Client: The target is a DUF3489 domain-containing protein from Alphaproteobacteria, possibly just one domain of it. Its site poses a mixed chemical problem: small alanine, serine and threonine side chains lie on helices beside lysines and arginines, with polar loops nearby. A binder must cover the small residues closely and also satisfy the charges. Here is the target: MSQMQKTETKMEPIRSEKIAAPRAGSKQAKLVAMLSRKNGITISKASEALGWQNHTTSATMTGLRKRGYEIERVDRDNKENIYVIRGETNASN
The binder is a 64-residue minibinder that uses its first and third helices, plus one loop residue. It starts as: SDDDEDLEEDIEIFEDIFEEFARENGDEPLNYEFFLRLEDYLRRKNPRLYRKFRDFFDEILEML

Predicted structure:
């Protein structure tokens, strides 16, 4: 009941339930990191950072969404939409 | 305005096709074969859109 003493002495394995996170250093891992920032990122900026075309970036986000990432589109006035991973664990407002 | 922001529309259509394909294929894991079949499905369903997403399939198939 009150398990303040976590049996999870292995901090890393606790994240195994999360989506199969991309390998560190991979382009998908970079995309997830950019999407996880408080302000997210535009497709154009993510594409430039990854060396991808915009459609490649968008399709990759769709695949990530299917893997359980909650990627939200935030409309902006006169600017490209922002994409951000929105999750209860990533909320920092 | 009409500043050729086809990307947003293309994204919506791609997502709809992706979802339709995934539903018809019973929640298969997102592996190499899944994306290979999705590529063929998109090409038949919307050839114009497929052309814009070809590089995605190159990237994801190379990664898997």
């Amino acid at each position: 009941m009150s398990q303040m003493q976590k049996t999870e002495t292995k901090m890393e394995p606790i994240r195994s339930e999360k989506i199969a996170a991309p390998r560190a250093g991979s382009k998908q891992a970079k995309l997830v990191a950019m999407l996880s920032r408080k302000n997210g990122i535009t497709i154009s900026k993510a594409s430039e950072a990854l060396g991808w075309q915009n459609h490649t970036t968008s399709a990759t986000m769709t695949g990530l969404r299917k893997r359980g990432y909650e990627i939200e589109r935030v409309d902006r006035d006169n600017k490209e939409n922002i994409y951000v991973i929105r999750g209860e664990t990533n909320a920092s407002n | 305005s009409d500043d050729d922001e086809d990307l947003e529309e293309d994204i919506e259509i791609f997502e709809d096709i992706f979802e339709e394909f995934a539903r018809e294929n019973g929640d298969e894991p997102l592996n190499y074969e899944f994306f290979l079949r999705l590529e063929d499905y998109l090409r038949r369903k919307n050839p114009r859109l497929y052309r814009k997403f070809r590089d995605f399939f190159d990237e994801i198939l190379e990664m898997l």
What should a reader keep in mind about the evidence?

Consultant: Every structure and every binding result discussed here is the output of a structure prediction model; none is a laboratory measurement. Edits are always in the binder, and each mutant is compared with the running best, which at first is the starting design.

Client: Begin with Glu19 on the first helix. It packs against the target's Lys66 and forms a salt bridge with it. What does the edit E19R do?

Consultant: It is predicted to strongly destabilize the complex, so Glu19 stays. The model gives no trustworthy placement for Arg19, so its contacts can't be read. A likely factor is charge: arginine swaps an attraction to Lys66 for a repulsion.

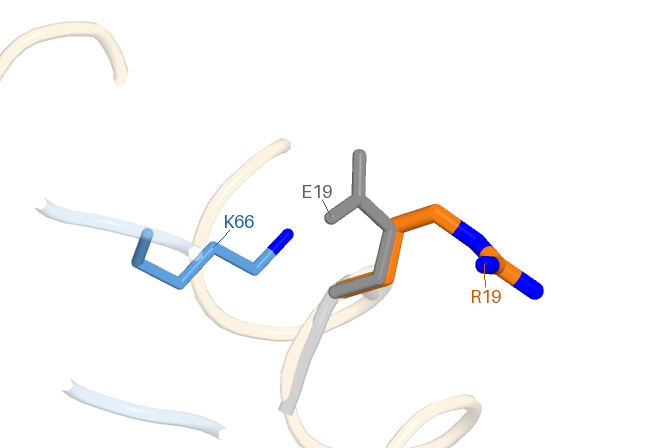
Close-up of E19R laid onto the earlier design's pose, with the old side chain in gray, the new one in orange and the target's Lys66 in blue. Throughout, dashed lines are the polar contacts of just the one model drawn; only those that persist from model to model count as bonds in the text.

Client: What if the charge is simply removed, with E19A? The same Lys66 salt bridge is at stake.

Consultant: The predicted stability of the complex hardly changes, and the running best stays as it is. Ala19 has no steady contact with the target. The salt bridge therefore seems to contribute little by itself in this background.

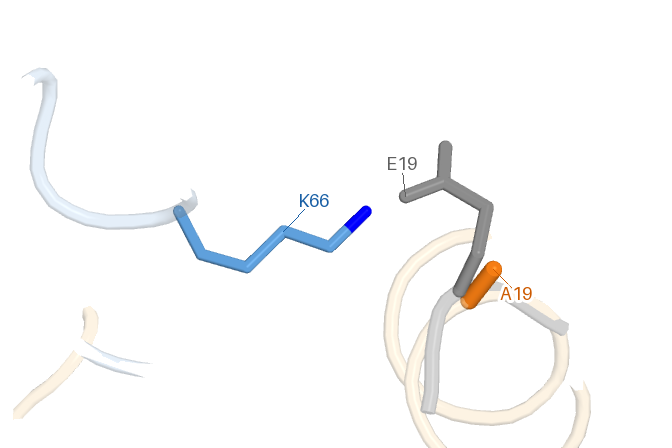
Close-up of E19A beside the target's Lys66.

Client: Near the start of the same helix, Leu7 packs on the target's Ile43, Asn54 and His55. How does L7R fare?

Consultant: This mutant is predicted to destabilize the complex, and Leu7 is kept. Arg7 isn't placed reliably, so the reason is an inference: a charged side chain is a poor replacement for a greasy one next to Ile43.

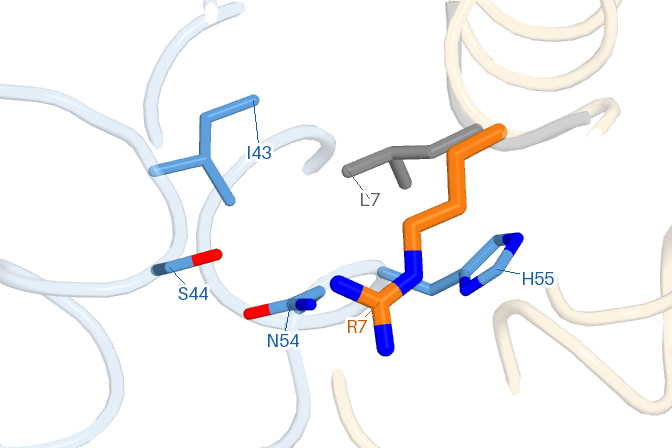
Close-up of L7R laid onto the earlier design's pose, near the target's Ile43, Ser44, Asn54 and His55.

Client: Now two aromatics at once, F14L + F53M. Phe14 packs on the target's Ala59 and Thr62, and Phe53, on the third helix, packs on His55 and Ala59.

Consultant: Together they are predicted to strongly destabilize the complex, and neither is carried forward. The new side chains have no dependable pose. Both edits give up a flat aromatic ring over Ala59, which may be the problem, but the pair can't show which loss matters more.

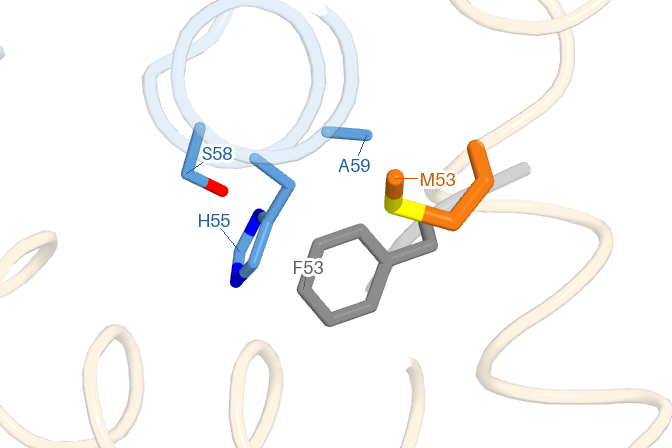
Close-up of F53M, with the target's His55, Ser58 and Ala59.

Client: Another pair: E15T + M63I. Glu15 packs on the target's Thr62 and forms a salt bridge with Arg65, while Met63, near the end of the third helix, packs on Gln28.

Consultant: The pair is predicted to destabilize the complex, so both original residues remain. Neither replacement is confidently positioned. Losing the negative charge that faces Arg65 could contribute, but the effect can't be divided between the two edits.

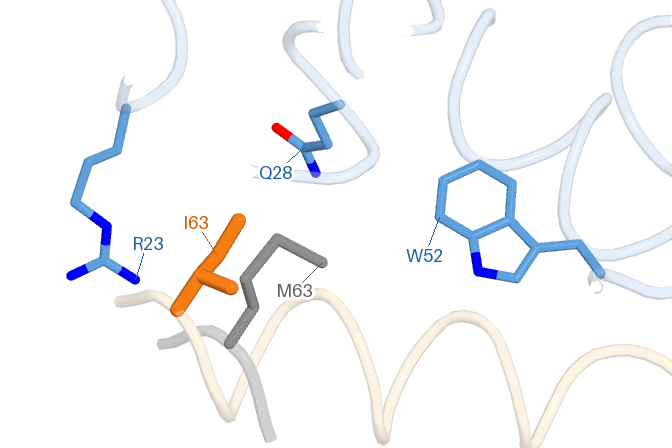
Close-up of M63I, with the target's Arg23, Gln28 and Trp52.

Client: Stay at that position, with M63E alone. Methionine's only listed contact is packing on Gln28.

Consultant: M63E is predicted to stabilize the complex, and it joins the running best. Glu63 packs on the target's Ser26 and Gln28, and its side chain hydrogen-bonds to the backbone of Lys27 and Gln28 and to the Gln28 side chain. Phe56 loses a backbone hydrogen bond to Thr56 in the same model. An acidic, polar group probably suits this polar stretch, with its nearby lysine, better than methionine does.

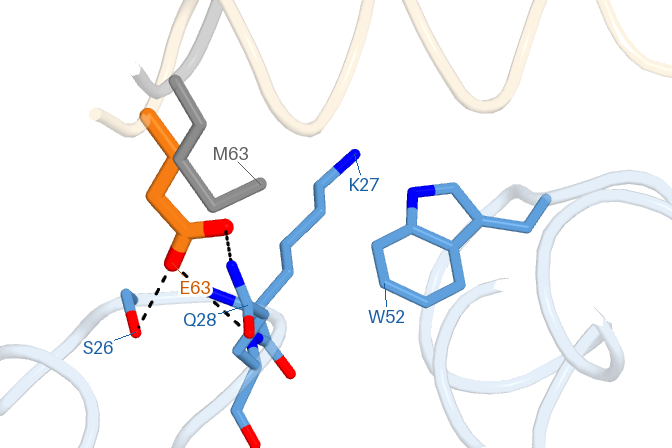
Close-up of M63E, with the target's Ser26, Lys27, Gln28 and Trp52.

Client: With Glu63 in place, consider A22I + D55Q. Ala22 only grazes the target's Lys66, and Asp55 makes slight contact with Gln53 and Thr56.

Consultant: The double mutant is predicted to strongly stabilize the complex, and both edits are carried forward. Ile22 now packs on Lys66. Gln55 packs on Trp52, Gln53 and Thr56, with side-chain hydrogen bonds to the Gln53 backbone and to Thr56. Elsewhere, Glu59 gains a salt bridge with the target's Lys27. Glutamine's longer, uncharged amide is a plausible contributor, but the pair alone doesn't say how the gain is shared.

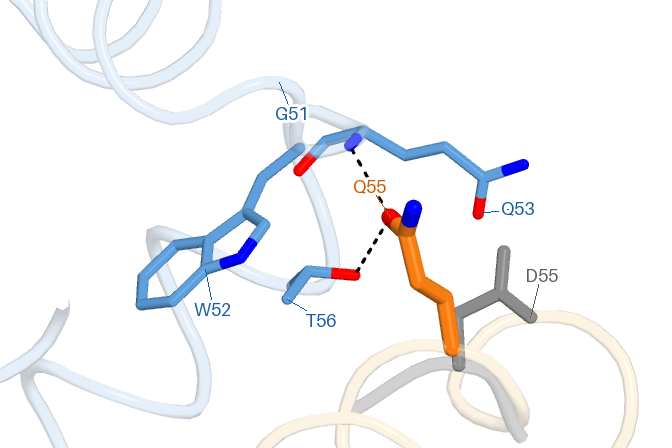
Close-up of D55Q, with the target's Gly51, Trp52, Gln53 and Thr56.

Client: Then probe Gln55 by itself. Does Q55L keep the packing on Trp52, Gln53 and Thr56 without needing the hydrogen bonds?

Consultant: No. The mutant is predicted to strongly destabilize the complex, and Gln55 stays. Leu55 packs only on Gln53, and the salt bridge between Glu59 and the target's Lys27 disappears too. Leucine can't form side-chain hydrogen bonds, which likely matters here. This supports glutamine over leucine, though it doesn't measure glutamine against the original aspartate.

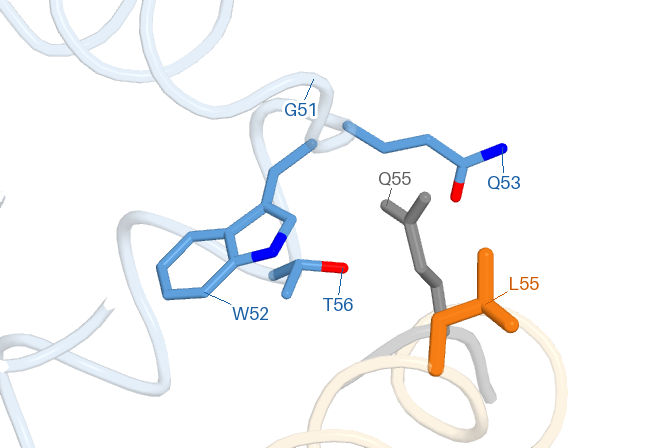
Close-up of Q55L, with the target's Gly51, Trp52, Gln53 and Thr56.

Client: Back on the first helix, try larger aromatics: I11Y + F14W. Ile11 packs on the target's Ser58 and Ala59, and Phe14 on Ala59 and Thr62.

Consultant: This pair is predicted to strongly destabilize the complex and is dropped. On paper it gains contacts: Tyr11 packs on Ser58 and Arg65 and hydrogen-bonds to Arg65, while Trp14 keeps Phe14's packing and adds a hydrogen bond to Thr62. Glu15 loses its own hydrogen bond to Thr62. The listed contacts don't account for so large a drop; extra bulk in a close-packed area is one possibility.

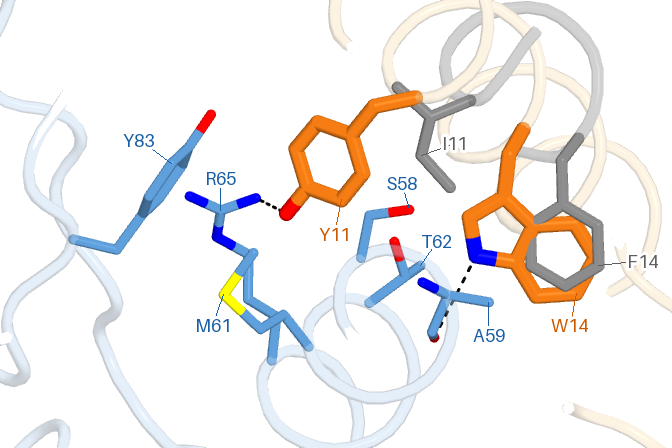
Close-up of I11Y + F14W, with the target's Ser58, Ala59, Met61, Thr62, Arg65 and Tyr83.

Client: Glu63 now packs on the target's Ser26 and Gln28. What happens if it is cut back with E63A?

Consultant: E63A is predicted to strongly destabilize the complex, and Glu63 is retained. Ala63 makes only slight contact with Arg23 and Gln28, and Glu59 loses its salt bridge with Lys27. Alanine removes both reach and negative charge beside basic target residues, a reasonable explanation for the loss.

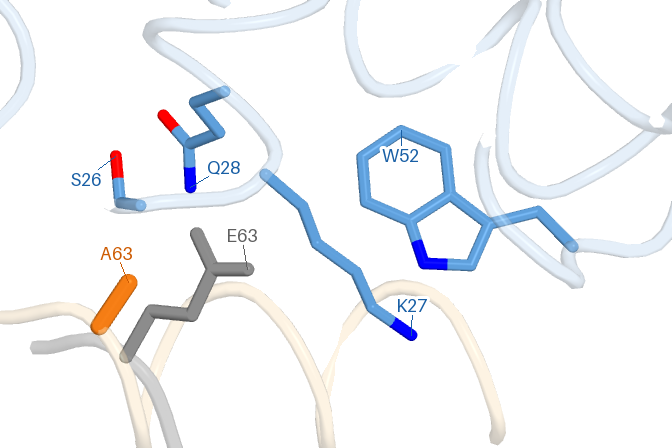
Close-up of E63A, with the target's Ser26, Lys27, Gln28 and Trp52.

Client: At the edge of the interface, Asp4 lightly touches the target's Asn54. Does D4E, one carbon longer with the same charge, matter?

Consultant: Its predicted effect on stability is about nil, so the running best is unchanged. Glu4 finds no steady contact, and Glu15's salt bridge with Arg65 is absent from this model. Since the original contact is so slight, there is probably little to lose at position 4.

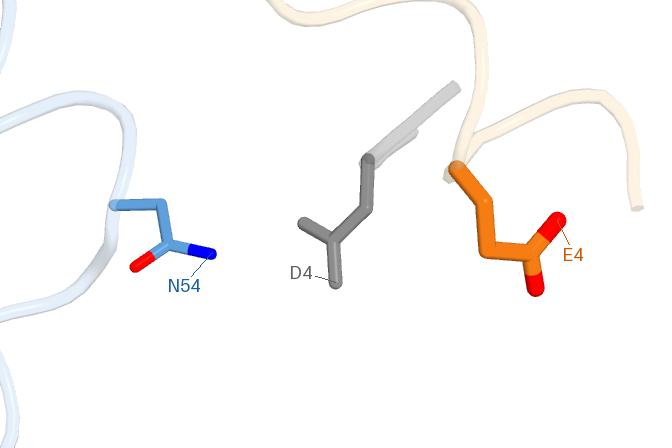
Close-up of D4E beside the target's Asn54.

Client: Leu30, the loop residue, packs on the target's Lys66 and Arg67. What about an aromatic there, L30F?

Consultant: The complex is predicted to be about as stable as before, and Leu30 stays. Phe30 packs on the same two residues, so the ring appears to replace leucine's contacts without adding to them.

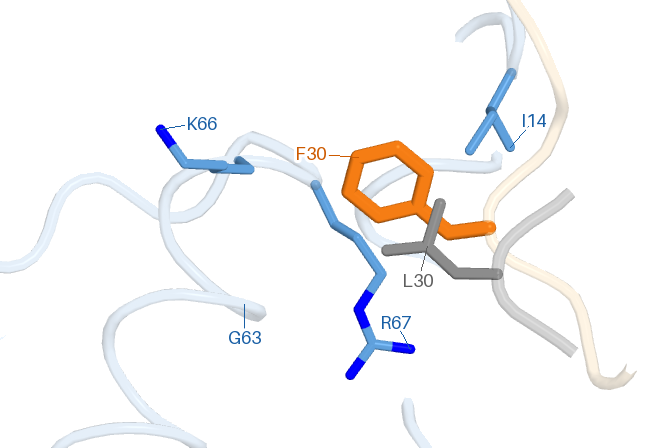
Close-up of L30F, with the target's Ile14, Gly63, Lys66 and Arg67.

Client: The background has changed since E19R was first tried. Glu19 again packs on Lys66 and pairs with its charge. Is the answer the same now?

Consultant: It isn't: this time E19R is predicted to leave stability roughly where it was, and the edit isn't adopted. Arg19 does sit near Lys66 with a like charge, and Glu15's salt bridge with Arg65 is lost. The improved background may tolerate the repulsion better, but the contacts don't show why.

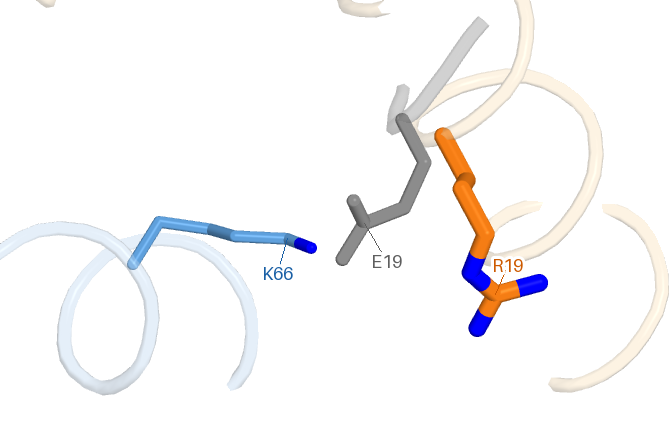
Close-up of E19R in the later background, beside the target's Lys66.

Client: Return to Glu63, packed on Ser26 and Gln28. Alanine is small; would a bulkier greasy residue, E63L, do better?

Consultant: E63L is predicted to strongly destabilize the complex, so glutamate remains. Leu63 packs on Gln28 but not Ser26, and Glu59's salt bridge with Lys27 is missing again. Size alone doesn't seem to replace a polar, negatively charged group here.

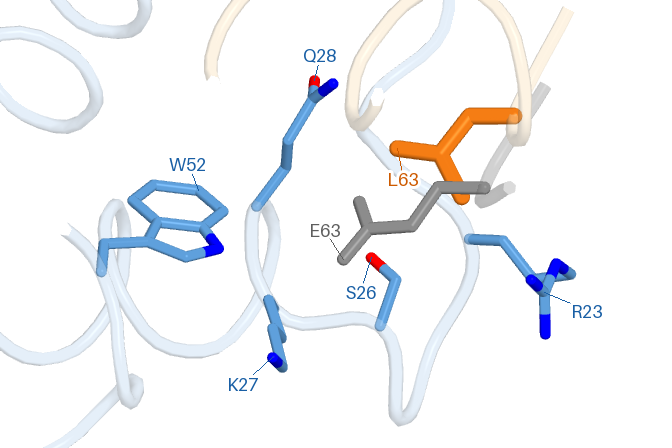
Close-up of E63L, with the target's Arg23, Ser26, Lys27, Gln28 and Trp52.

Client: Does that leucine behave differently with a partner, as in F18Y + E63L? Phe18 packs on the target's Thr62, Gly63 and Lys66, and Glu63 is as before.

Consultant: The pair is also predicted to strongly destabilize the complex, and the running best stands. Tyr18 keeps only the packing on Lys66, and Leu63 only that on Gln28. Glu8 gains a hydrogen bond to Asn81, but Asp4 comes close to the like-charged Glu80 of the target. E63L does similar harm alone, so this mutant says little about tyrosine at position 18.

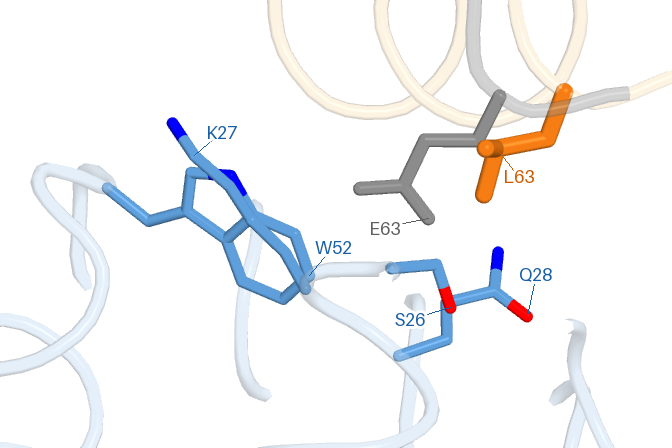
Close-up of E63L from the F18Y + E63L mutant, with the target's Ser26, Lys27, Gln28 and Trp52.

Client: One more greasy option at that site is E63V, again giving up the packing on Ser26 and Gln28.

Consultant: The prediction is once more a strongly destabilized complex, and Glu63 holds its place. Val63 only brushes Gln28, and the Glu59 to Lys27 salt bridge is gone. As with alanine and leucine, the missing negative charge is the likeliest common thread.

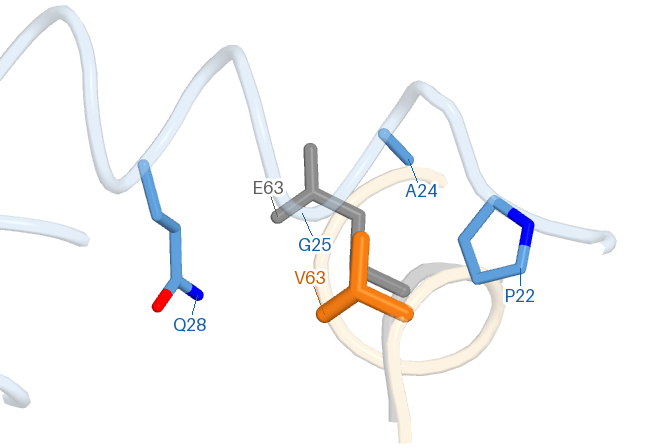
Close-up of E63V, with the old binder laid onto the new pose, near the target's Pro22, Ala24, Gly25 and Gln28.

Client: Consider F14R + F53I. Phe14 packs on the target's Ala59 and Thr62, and Phe53 on His55 and Ala59.

Consultant: This combination is predicted to strongly destabilize the complex, and both phenylalanines stay. Neither new side chain has a reliable pose. Arginine places charge where a greasy ring was, and isoleucine removes the other ring; either could be responsible.

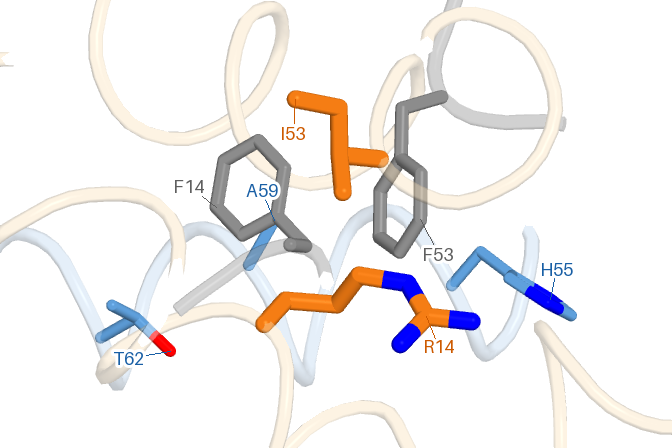
Close-up of F14R + F53I laid onto the earlier design's pose, near the target's His55, Ala59 and Thr62.

Client: Now Phe18 on its own, with F18W. The phenylalanine packs on Thr62, Gly63 and Lys66.

Consultant: F18W is predicted to stabilize the complex, and Trp18 enters the running best. It packs on the same three residues, while the model drops Phe14's packing on Thr62, Glu15's salt bridge with Arg65 and Glu19's packing on Lys66. The contact list doesn't explain the gain; tryptophan's larger aromatic surface may help.

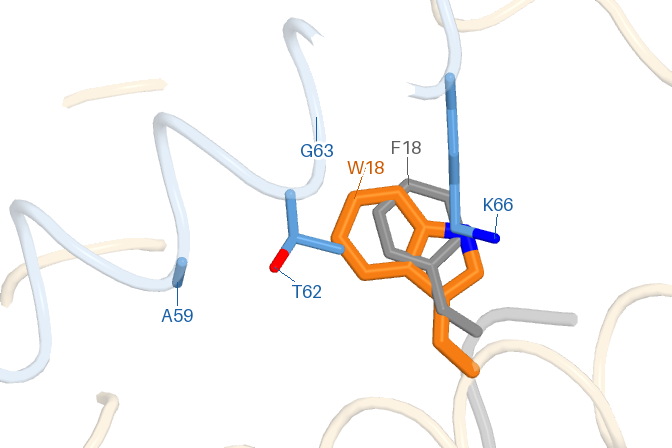
Close-up of F18W, with the target's Ala59, Thr62, Gly63 and Lys66.

Client: With Trp18 present, try a polar loop residue, L30Q. Leu30 still packs on Lys66 and Arg67.

Consultant: Predicted stability stays about level, so Leu30 is kept. Gln30 packs on Gly63 and Arg67, and its side chain hydrogen-bonds to the Gly63 backbone. The new polar contact may simply offset the lost packing on Lys66.

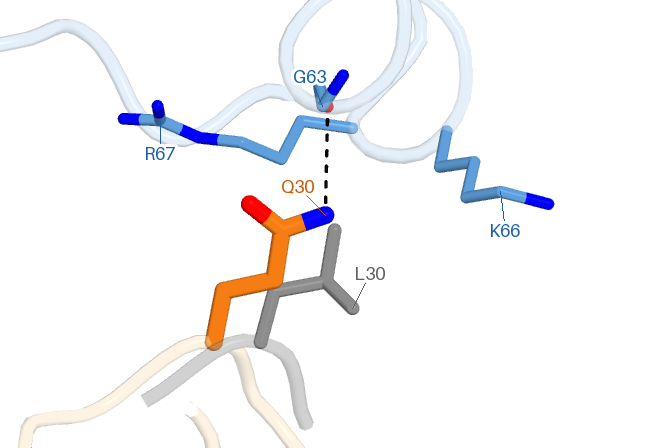
Close-up of L30Q, with the target's Gly63, Lys66 and Arg67.

Client: Which design is the overall best, then?

Consultant: It is the starting design with M63E, A22I, D55Q and F18W, and its complex is predicted to be far more stable than the original. Its sequence is: SDDDEDLEEDIEIFEDIWEEFIRENGDEPLNYEFFLRLEDYLRRKNPRLYRKFRQFFDEILEEL

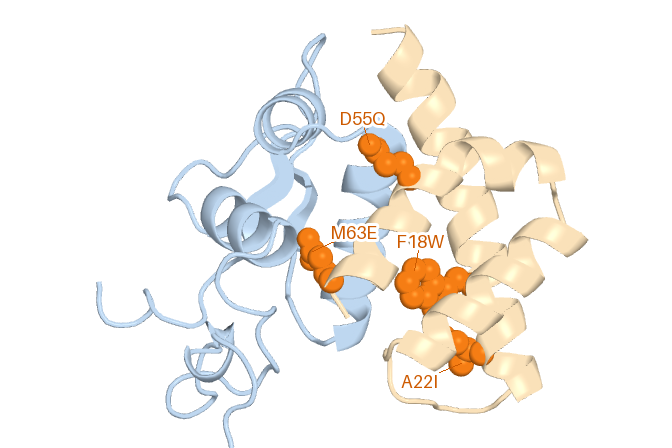
The whole final complex, with the target in pale blue, the binder in pale orange and the side chains that differ from the start as orange spheres.

Client: What does this target want from a binder?

Consultant: The predictions favor a greasy, aromatic center with polar and acidic groups around it. Leu7, Ile11, Phe14, Phe53 and Phe56 cover the target's Ile43, His55, Ser58, Ala59 and neighboring threonines. Arginine is disfavored at position 7. At 14 and 53, every replacement tried accompanies a large predicted loss, but always in a pair, so keeping both phenylalanines is prudent rather than proven. Position 18 favors tryptophan over phenylalanine.

Near the target's Lys27, position 63 wants glutamate: alanine, leucine and valine are each strongly disfavored against it, and the original methionine is also weaker. Glu59 pairs with Lys27 in the final model, though it is never varied. At position 55, glutamine suits the Trp52 to Thr56 stretch, and leucine should be avoided. Ile22 arrives together with Gln55, so its own value remains open.

Beside Arg65 and Lys66, acidic residues at 15 and 19 make chemical sense, but the support is thinner. Threonine at 15 is tested only in a pair; at 19, alanine is neutral and arginine ranges from strongly harmful to neutral depending on background. Positions 4 and 30 tolerate the changes tried, so they offer room for adjustment more than a source of predicted affinity.